# Minibinder design against a bacterial GIY-YIG domain-containing protein

Target sequence: MAAKSKPAGKKDKSAPWMLYLLRCTDLSLYTGITNNLARRFQMHQNGKASRYTRTRRPVELCYSEICGSRAQALVRECAVKAYSREKKEKLILAPQHRPASPATARTPSF

Starting binder sequence: SIEYFIKMLKKMISGKYSDEEKEKIARKFIEEYKEDLEEFEENEEMFIEVAEIFLEDNGVEYIELQ

The predicted pose of the binder on its target:
């Protein structure tokens, strides 16, 4: 896809790519990447973002981390998708990504 | 670009639709997701899945791109 080149003067440089995990209603975990987490999370809740999550709504944003570039996020996504469920749960429990109520973070507080 | 996504969507839509029908359907997608196009340019897998859901929700037959 020729339009995927970052050097073409695009204006999305201010929003880093993030890796995120959603907890689905069946307690399974969905792994995704995005440079607009608030928008993407809303699309998941509206059933527009992924077949997996649309049938497992409501979803909860339970983990996110800044990856940086799109390439870095892709590498991270591949790695996290290969994690065991236990390893993903350990990511969610890590203090630096724990949701804080009512923080200014883009993730929903609990 | 917008024209790239229109071309991609028209490839996804079943051949039973006329080119004019495909164009109309594709442009409806663009209007609904115009704020997401920048991210779609950098995440083709996301674009394809969102597009498939859109086509299904609009009752449009589509083919999976291989």
């Amino acid at each position: 896809m020729a339009a995927k080149s970052k050097p073409a003067g695009k204006k999305d440089k201010s929003a880093p790519w993030m890796l995120y995990l959603l907890r689905c209603t069946d307690l399974s975990l969905y792994t995704g990447i995005t440079n607009n987490l608030a928008r993407r999370f809303q699309m998941h809740q509206n059933g527009k973002a992924s077949r997996y999550t649309r049938t497992r709504r409501p979803v909860e944003l339970c983990y996110s981390e800044i990856c940086g570039s799109r390439a870095q996020a892709l590498v991270r996504e591949c790695a996290v998708k290969a994690y065991s469920r236990e390893k993903k749960e350990k990511l969610i429990l890590a203090p630096q990504h724990r949701p804080a109520s009512p923080a200014t973070a883009r993730t929903p507080s609990f | 670009s917008i024209e790239y996504f229109i071309k991609m969507l028209k490839k996804m839509i079943s051949g039973k639709y006329s080119d004019e029908e495909k164009e109309k359907i594709a442009r409806k997608f663009i209007e609904e997701y115009k704020e997401d196009l920048e991210e779609f340019e950098e995440n083709e897998e996301m674009f394809i899945e969102v597009a498939e859901i859109f086509l299904e929700d609009n009752g449009v037959e589509y083919i999976e791109l291989q």

All structures and outcomes here are computational predictions, assessed at the binding interface rather than measured.

## Step 1: D36K and E39D

Binder D36 forms salt bridges with target R39 and R40. Binder E39 also pairs with R40, rests against target W17, T34 and N35, and hydrogen-bonds to T34. The predicted effect of D36K with E39D is strongly unfavorable, so the starting design remains the template. No reliable complex emerges. Lysine probably repels the arginines, while the shorter aspartate may fall short of its partners.

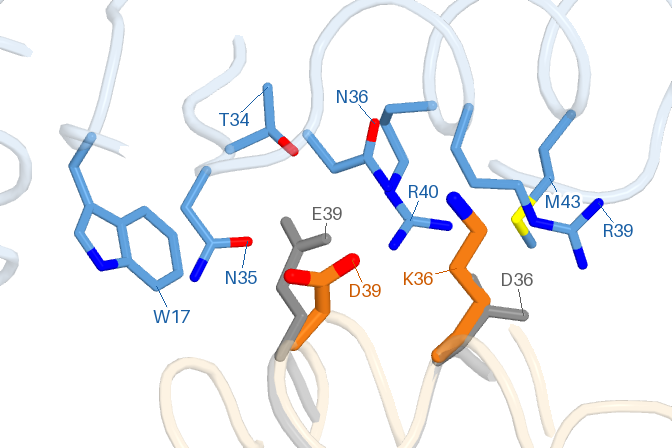
D36K and E39D overlaid on the template pose near target T34, R39 and R40, with old side chains gray, new ones orange and target residues blue. Dashes in these pictures mark polar contacts in a single prediction; the description keeps to bonds found in a majority of the models.

## Step 2: E42W and D57Q

Binder E42 contacts target W17 and R70, with a backbone hydrogen bond to R70, while binder D57 pairs with target K48 and R54. The variant looks like a far worse binder than the template in the prediction and is dropped. It docks differently, with W42 against target L74 and Q57 hydrogen-bonded to target N35. Removing acids that face basic residues may undermine the original pose.

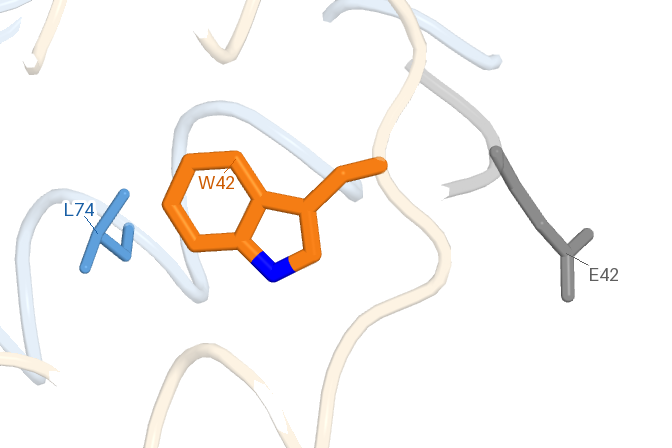
E42W beside target L74, with the old binder overlaid on the new pose.

## Step 3: Y4D and I53M

Binder Y4, in helix 1, has no lasting target contact, whereas I53, in helix 3, lies against target K48, S50, R51 and R54. Given these mutations, the model expects essentially unaltered binding, and the template stays. D4 remains uninvolved, and M53 keeps the same neighbors while adding target A49. This patch seems to accommodate different nonpolar shapes.

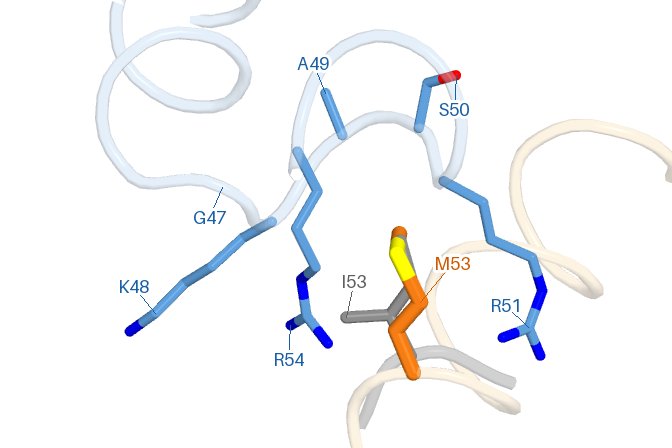
I53M among target K48, A49, S50, R51 and R54.

## Step 4: Y4V and E52Y

Binder Y4 is outside the interface, and E52, in helix 3, forms a salt bridge with target R51. The predicted binding outlook is positive, and this variant becomes the template.

V4 makes no steady contact, while Y52 packs against R51, plausibly because an aromatic ring suits arginine's flat, charged end. Binder E39 gains packing on target R40, and binder N43 engages target W17 and I33. Binder E49 loses packing on target S50 and R51, and binder E56 loses its R51 salt bridge. Y52 is the likelier contributor, but it is not tested alone.

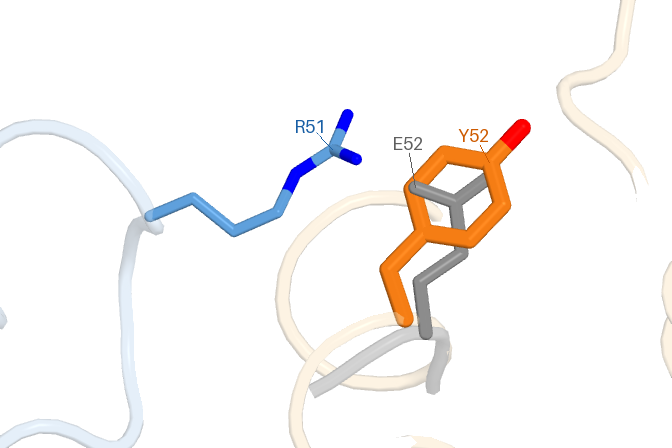
E52Y beside target R51.

## Step 5: D36S and E42R

In helix 2, binder D36 pairs with target R39 and R40, and E42 touches target W17 and R70. The computed call on D36S with E42R is strongly unfavorable, and neither is kept. The model cannot place the binder with confidence. Serine gives up the salt bridges, and arginine likely brings repulsion near R70.

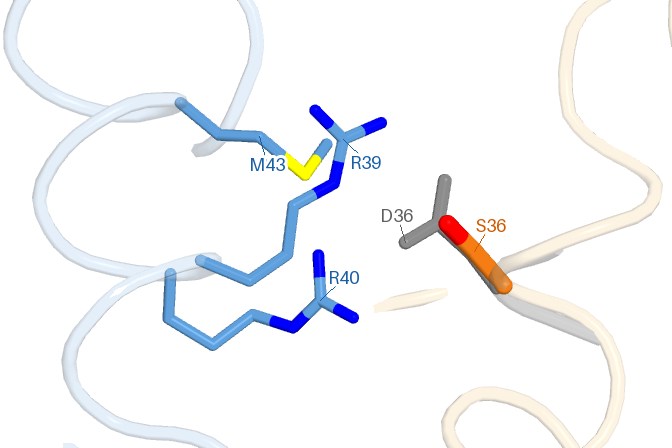
D36S overlaid on the template pose near target R39, R40 and M43.

## Step 6: E38M and Y52R

Binder E38 only grazes target K11, while binder Y52 rests on target R51. This variant is predicted to bind far worse than the template and is set aside. Its docking is uncertain. Placing arginine against R51 is a plausible cause, though losing the acid at 38 may also matter.

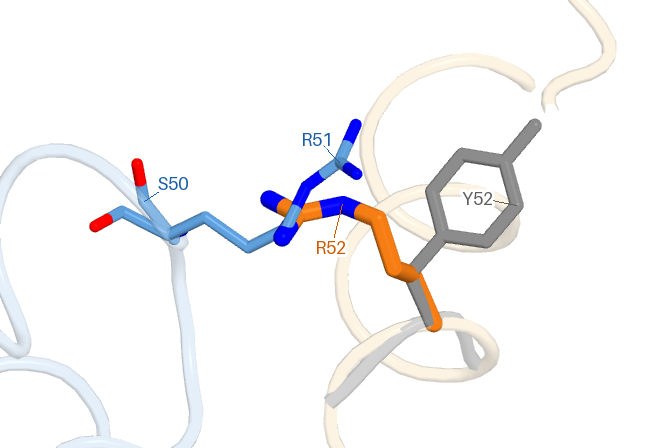
Y52R overlaid on the template pose near target S50 and R51.

## Step 7: E38F and E64D

Binder E38 brushes target K11, and E64, in a binder loop, forms a salt bridge with target R51. With these mutations, the model expects greatly diminished binding, so the template stands. F38 just skims target N35, and D64 loses steady contact, probably for lack of reach. Binder E39 also loses its packing on target R40, and binder N43 lets go of target W17 and I33.

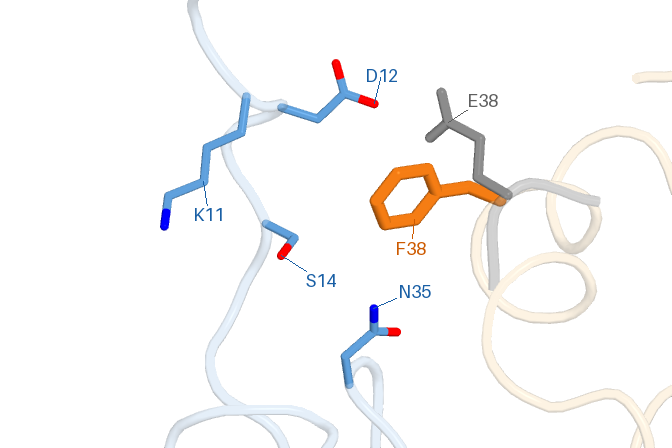
E38F near target K11, D12, S14 and N35.

## Step 8: E49R and Y52R

Binder E49 forms a salt bridge with target R51 and hydrogen-bonds to its backbone, while binder Y52 packs against the same residue. The predicted outlook is strongly negative, and the pair is discarded. No dependable pose is found, likely because positive charges now crowd R51.

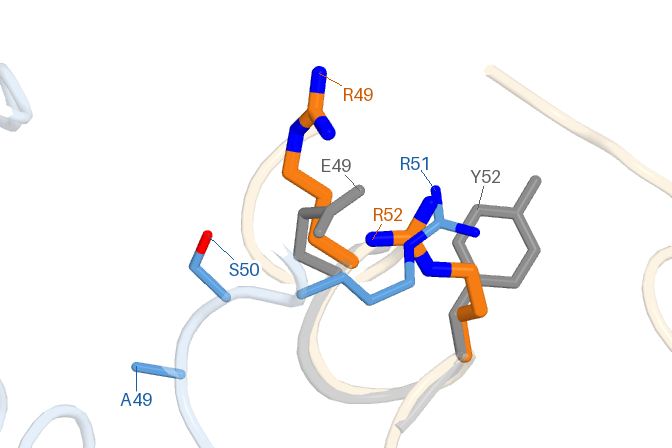
E49R and Y52R overlaid on the template pose near target A49, S50 and R51.

## Step 9: D36E and M46L

Binder D36 pairs with target R39 and R40, and M46, in helix 3, touches target R40 and A49. The modelled effect on binding is strongly unfavorable, leaving the template unchanged.

E36 touches R39 but forms no salt bridge, and L46 retains only R40. Binder E35 and E39 pick up polar contacts with target R39, but packing is lost between binder Y33 and target M43, and between binder E39 and target R40. Side-chain length at 36 appears to matter even when charge is preserved.

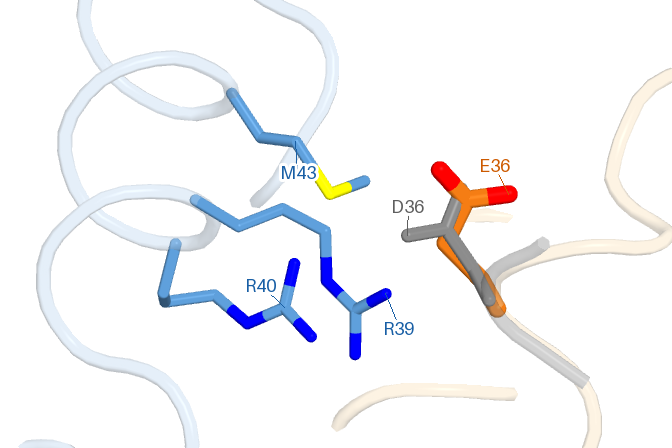
D36E near target R39, R40 and M43.

## Step 10: N43K and D57G

N43, in a binder loop, touches target W17 and hydrogen-bonds to the target I33 backbone. Binder D57 pairs with target K48 and R54. In the prediction, the variant looks neither better nor worse than the template and is not adopted.

K43 packs against W17 and I33 and forms a salt bridge with target E77, while G57 loses contact. Binder E32 and E56 take over pairing with K48 and R54, respectively. These gains may offset the missing aspartate, suggesting that D57 is replaceable.

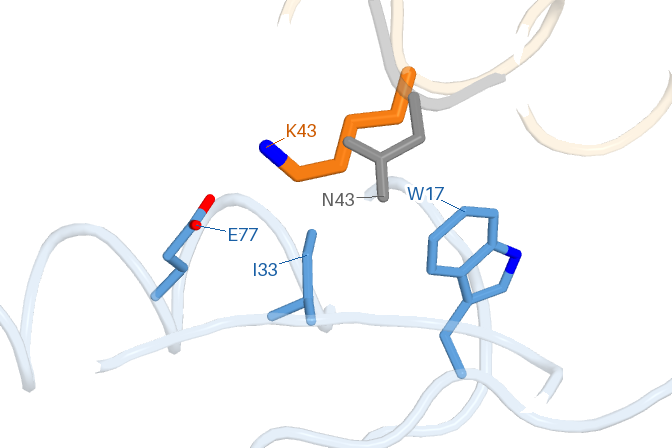
N43K near target W17, I33 and E77.

## Step 11: D36E and Y52E

Binder D36 holds target R39 and R40 through salt bridges, and binder Y52 lies on target R51. Given this pair, the model expects much weaker binding, and the template is retained.

E52 restores its original salt bridge with R51, but E36 merely packs against target R39 and M43. Nearby contacts rearrange, with binder E42 losing its packing on target R70. As in step 9, glutamate seems unable to reproduce aspartate's geometry, though removing Y52 may add to the cost.

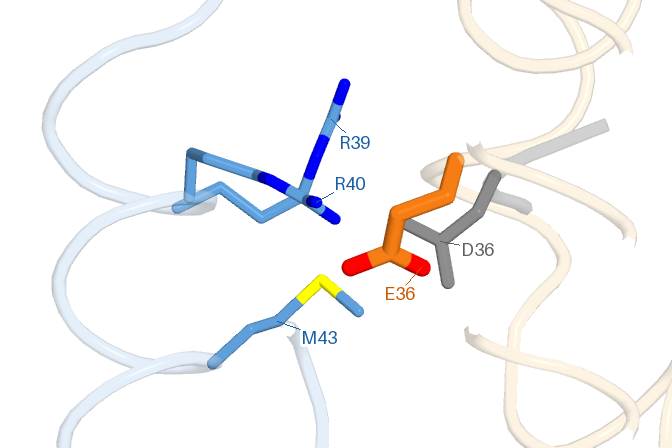
D36E beside target R39, R40 and M43.

## Step 12: D36L and E38Q

Binder D36 pairs with target R39 and R40, while binder E38 has only a glancing contact with target K11. The predicted binding outlook is strongly negative, so neither mutation carries forward. The complex has no well-defined pose. Both mutations remove negative charge, and leucine's inability to pair with arginine is the likelier problem.

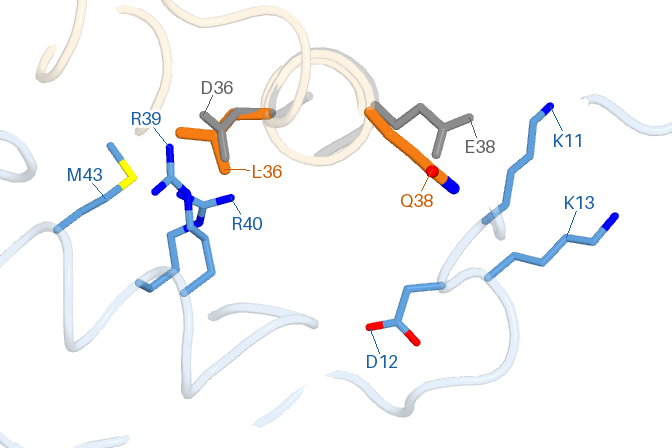
D36L and E38Q overlaid on the template pose near target K11, R39 and R40.

## Step 13: M46Y and D57W

Binder M46 contacts target R40 and A49, and binder D57 forms salt bridges with target K48 and R54. The computed verdict is strongly unfavorable, and the template stays. The binder shifts, leaving Y46 on R40 and W57 on K48. Binder D36 loses its R40 salt bridge, and binder E39 loses packing on target N35 and R40. Since glycine at 57 is tolerated in step 10, added bulk may matter more than lost charge.

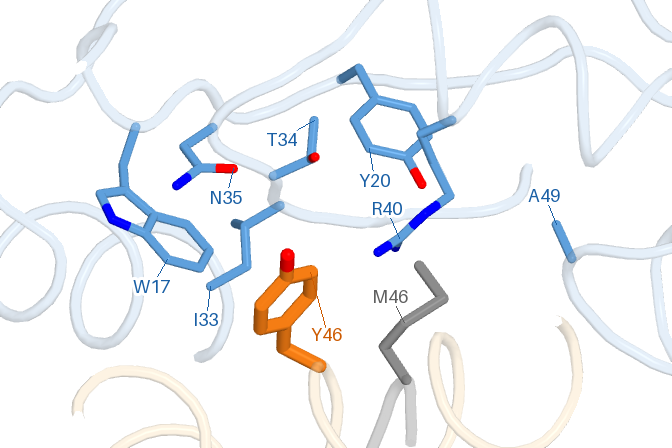
M46Y near target T34, R40 and A49.

## Step 14: V50T and Y52E

In helix 3, binder V50 sits against target M43 and A49, and Y52 against target R51. The variant looks like a far worse binder in the model and is dropped. No convincing pose is obtained. Because designs with E52 dock elsewhere in this series, suspicion falls on threonine's hydroxyl entering a nonpolar contact.

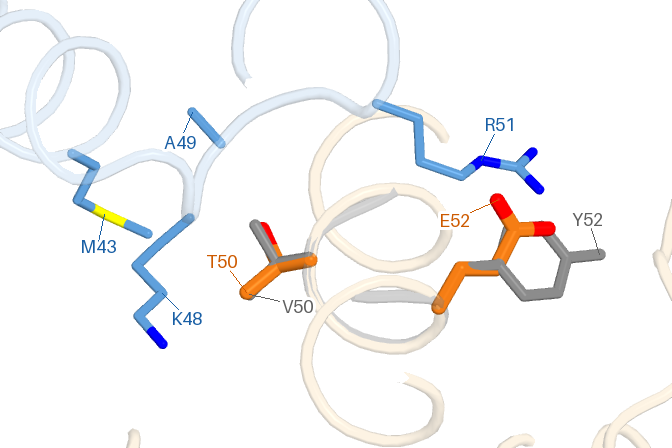
V50T and Y52E overlaid on the template pose near target M43, A49 and R51.

## Step 15: N43H and I53V

Binder N43 contacts target W17 and the I33 backbone, while binder I53 lies against target K48 through R51 and R54. Given these mutations, the model expects improved binding, and the variant becomes the template.

H43 packs against W17 and I33, and V53 keeps every neighbor except A49. Binder E39 gains a hydrogen bond to the target N35 backbone, and binder M46 and E56 gain packing on target T34 and R51, respectively. Binder E39's packing on target R40 and binder E49's hydrogen bond to the R51 backbone disappear. The ring may suit W17, and the smaller valine may let helix 3 settle, but their contributions cannot be separated.

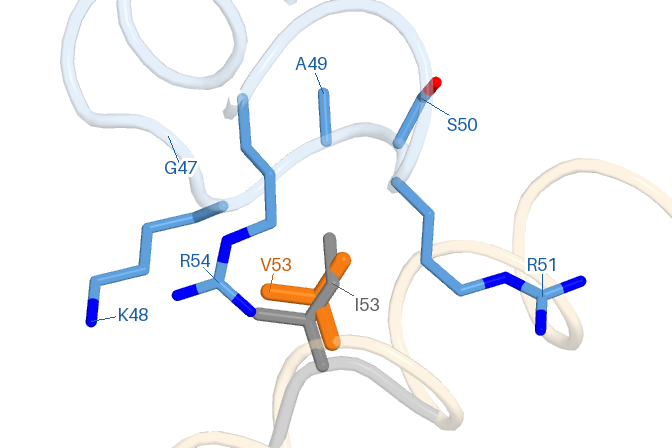
I53V among target K48, S50, R51 and R54.

## Step 16: E56W and E64W

Binder E56 touches target R51 and pairs with target R54, while binder E64 pairs with R51. The predicted outlook is strongly negative, and the template is kept. The model finds no trustworthy placement, probably because bulky neutral rings replace acids facing arginines.

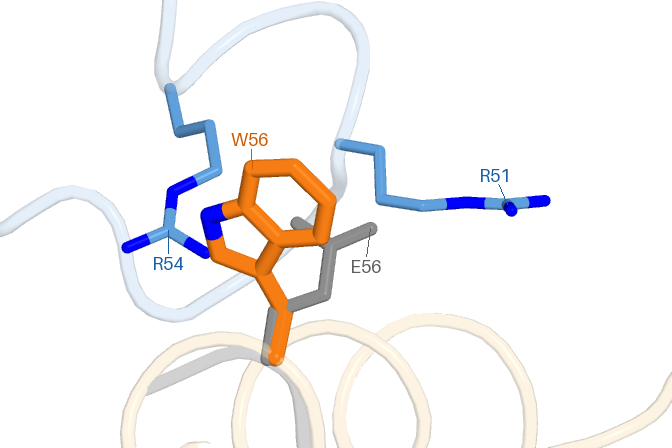
E56W overlaid on the template pose near target R51 and R54.

## What this target wants from a binder

The best design comes from step 15 and carries Y4V, N43H, E52Y and I53V. It is predicted to bind far better than the starting design, with a confidently modelled interface.

Final binder sequence: SIEVFIKMLKKMISGKYSDEEKEKIARKFIEEYKEDLEEFEEHEEMFIEVAYVFLEDNGVEYIELQ

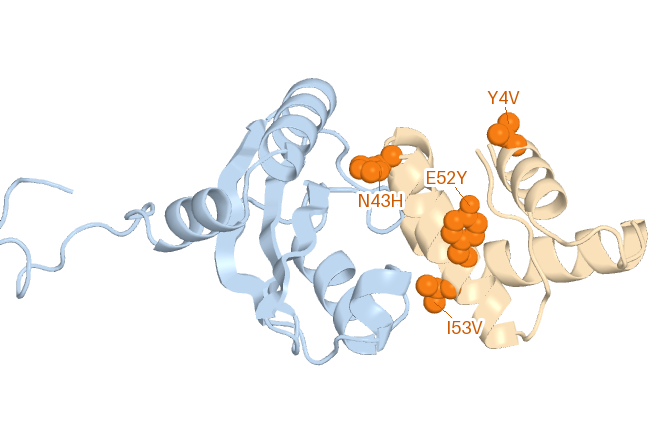
The final complex, with the target pale blue, the binder pale orange and side chains that differ from the start shown as orange spheres.

The predictions favor an acidic binder with side chains of the right length. In helix 2, binder D36 and E39 engage the target's R39/R40 patch, and binder E42 meets target W17 and R70. Every variant replacing D36 fares far worse, although each carries a second mutation. Farther along, binder E49, E56, D57 and E64 pair with the target's K48/R51/R54 cluster, with D57 apparently replaceable when other acids compensate.

Between these charged contacts, the models favor snug packing: binder Y33 and V50 on target M43, binder M46 on target T34 and R40, and a modest nonpolar residue at binder position 53. The improved designs also feature rings, with binder Y52 on target R51 and binder H43 on target W17 and I33.

The predictions argue against positive charges facing the target's arginines, swapping aspartate and glutamate at established salt bridges, a polar residue at binder position 50, and tryptophan in place of interface acids.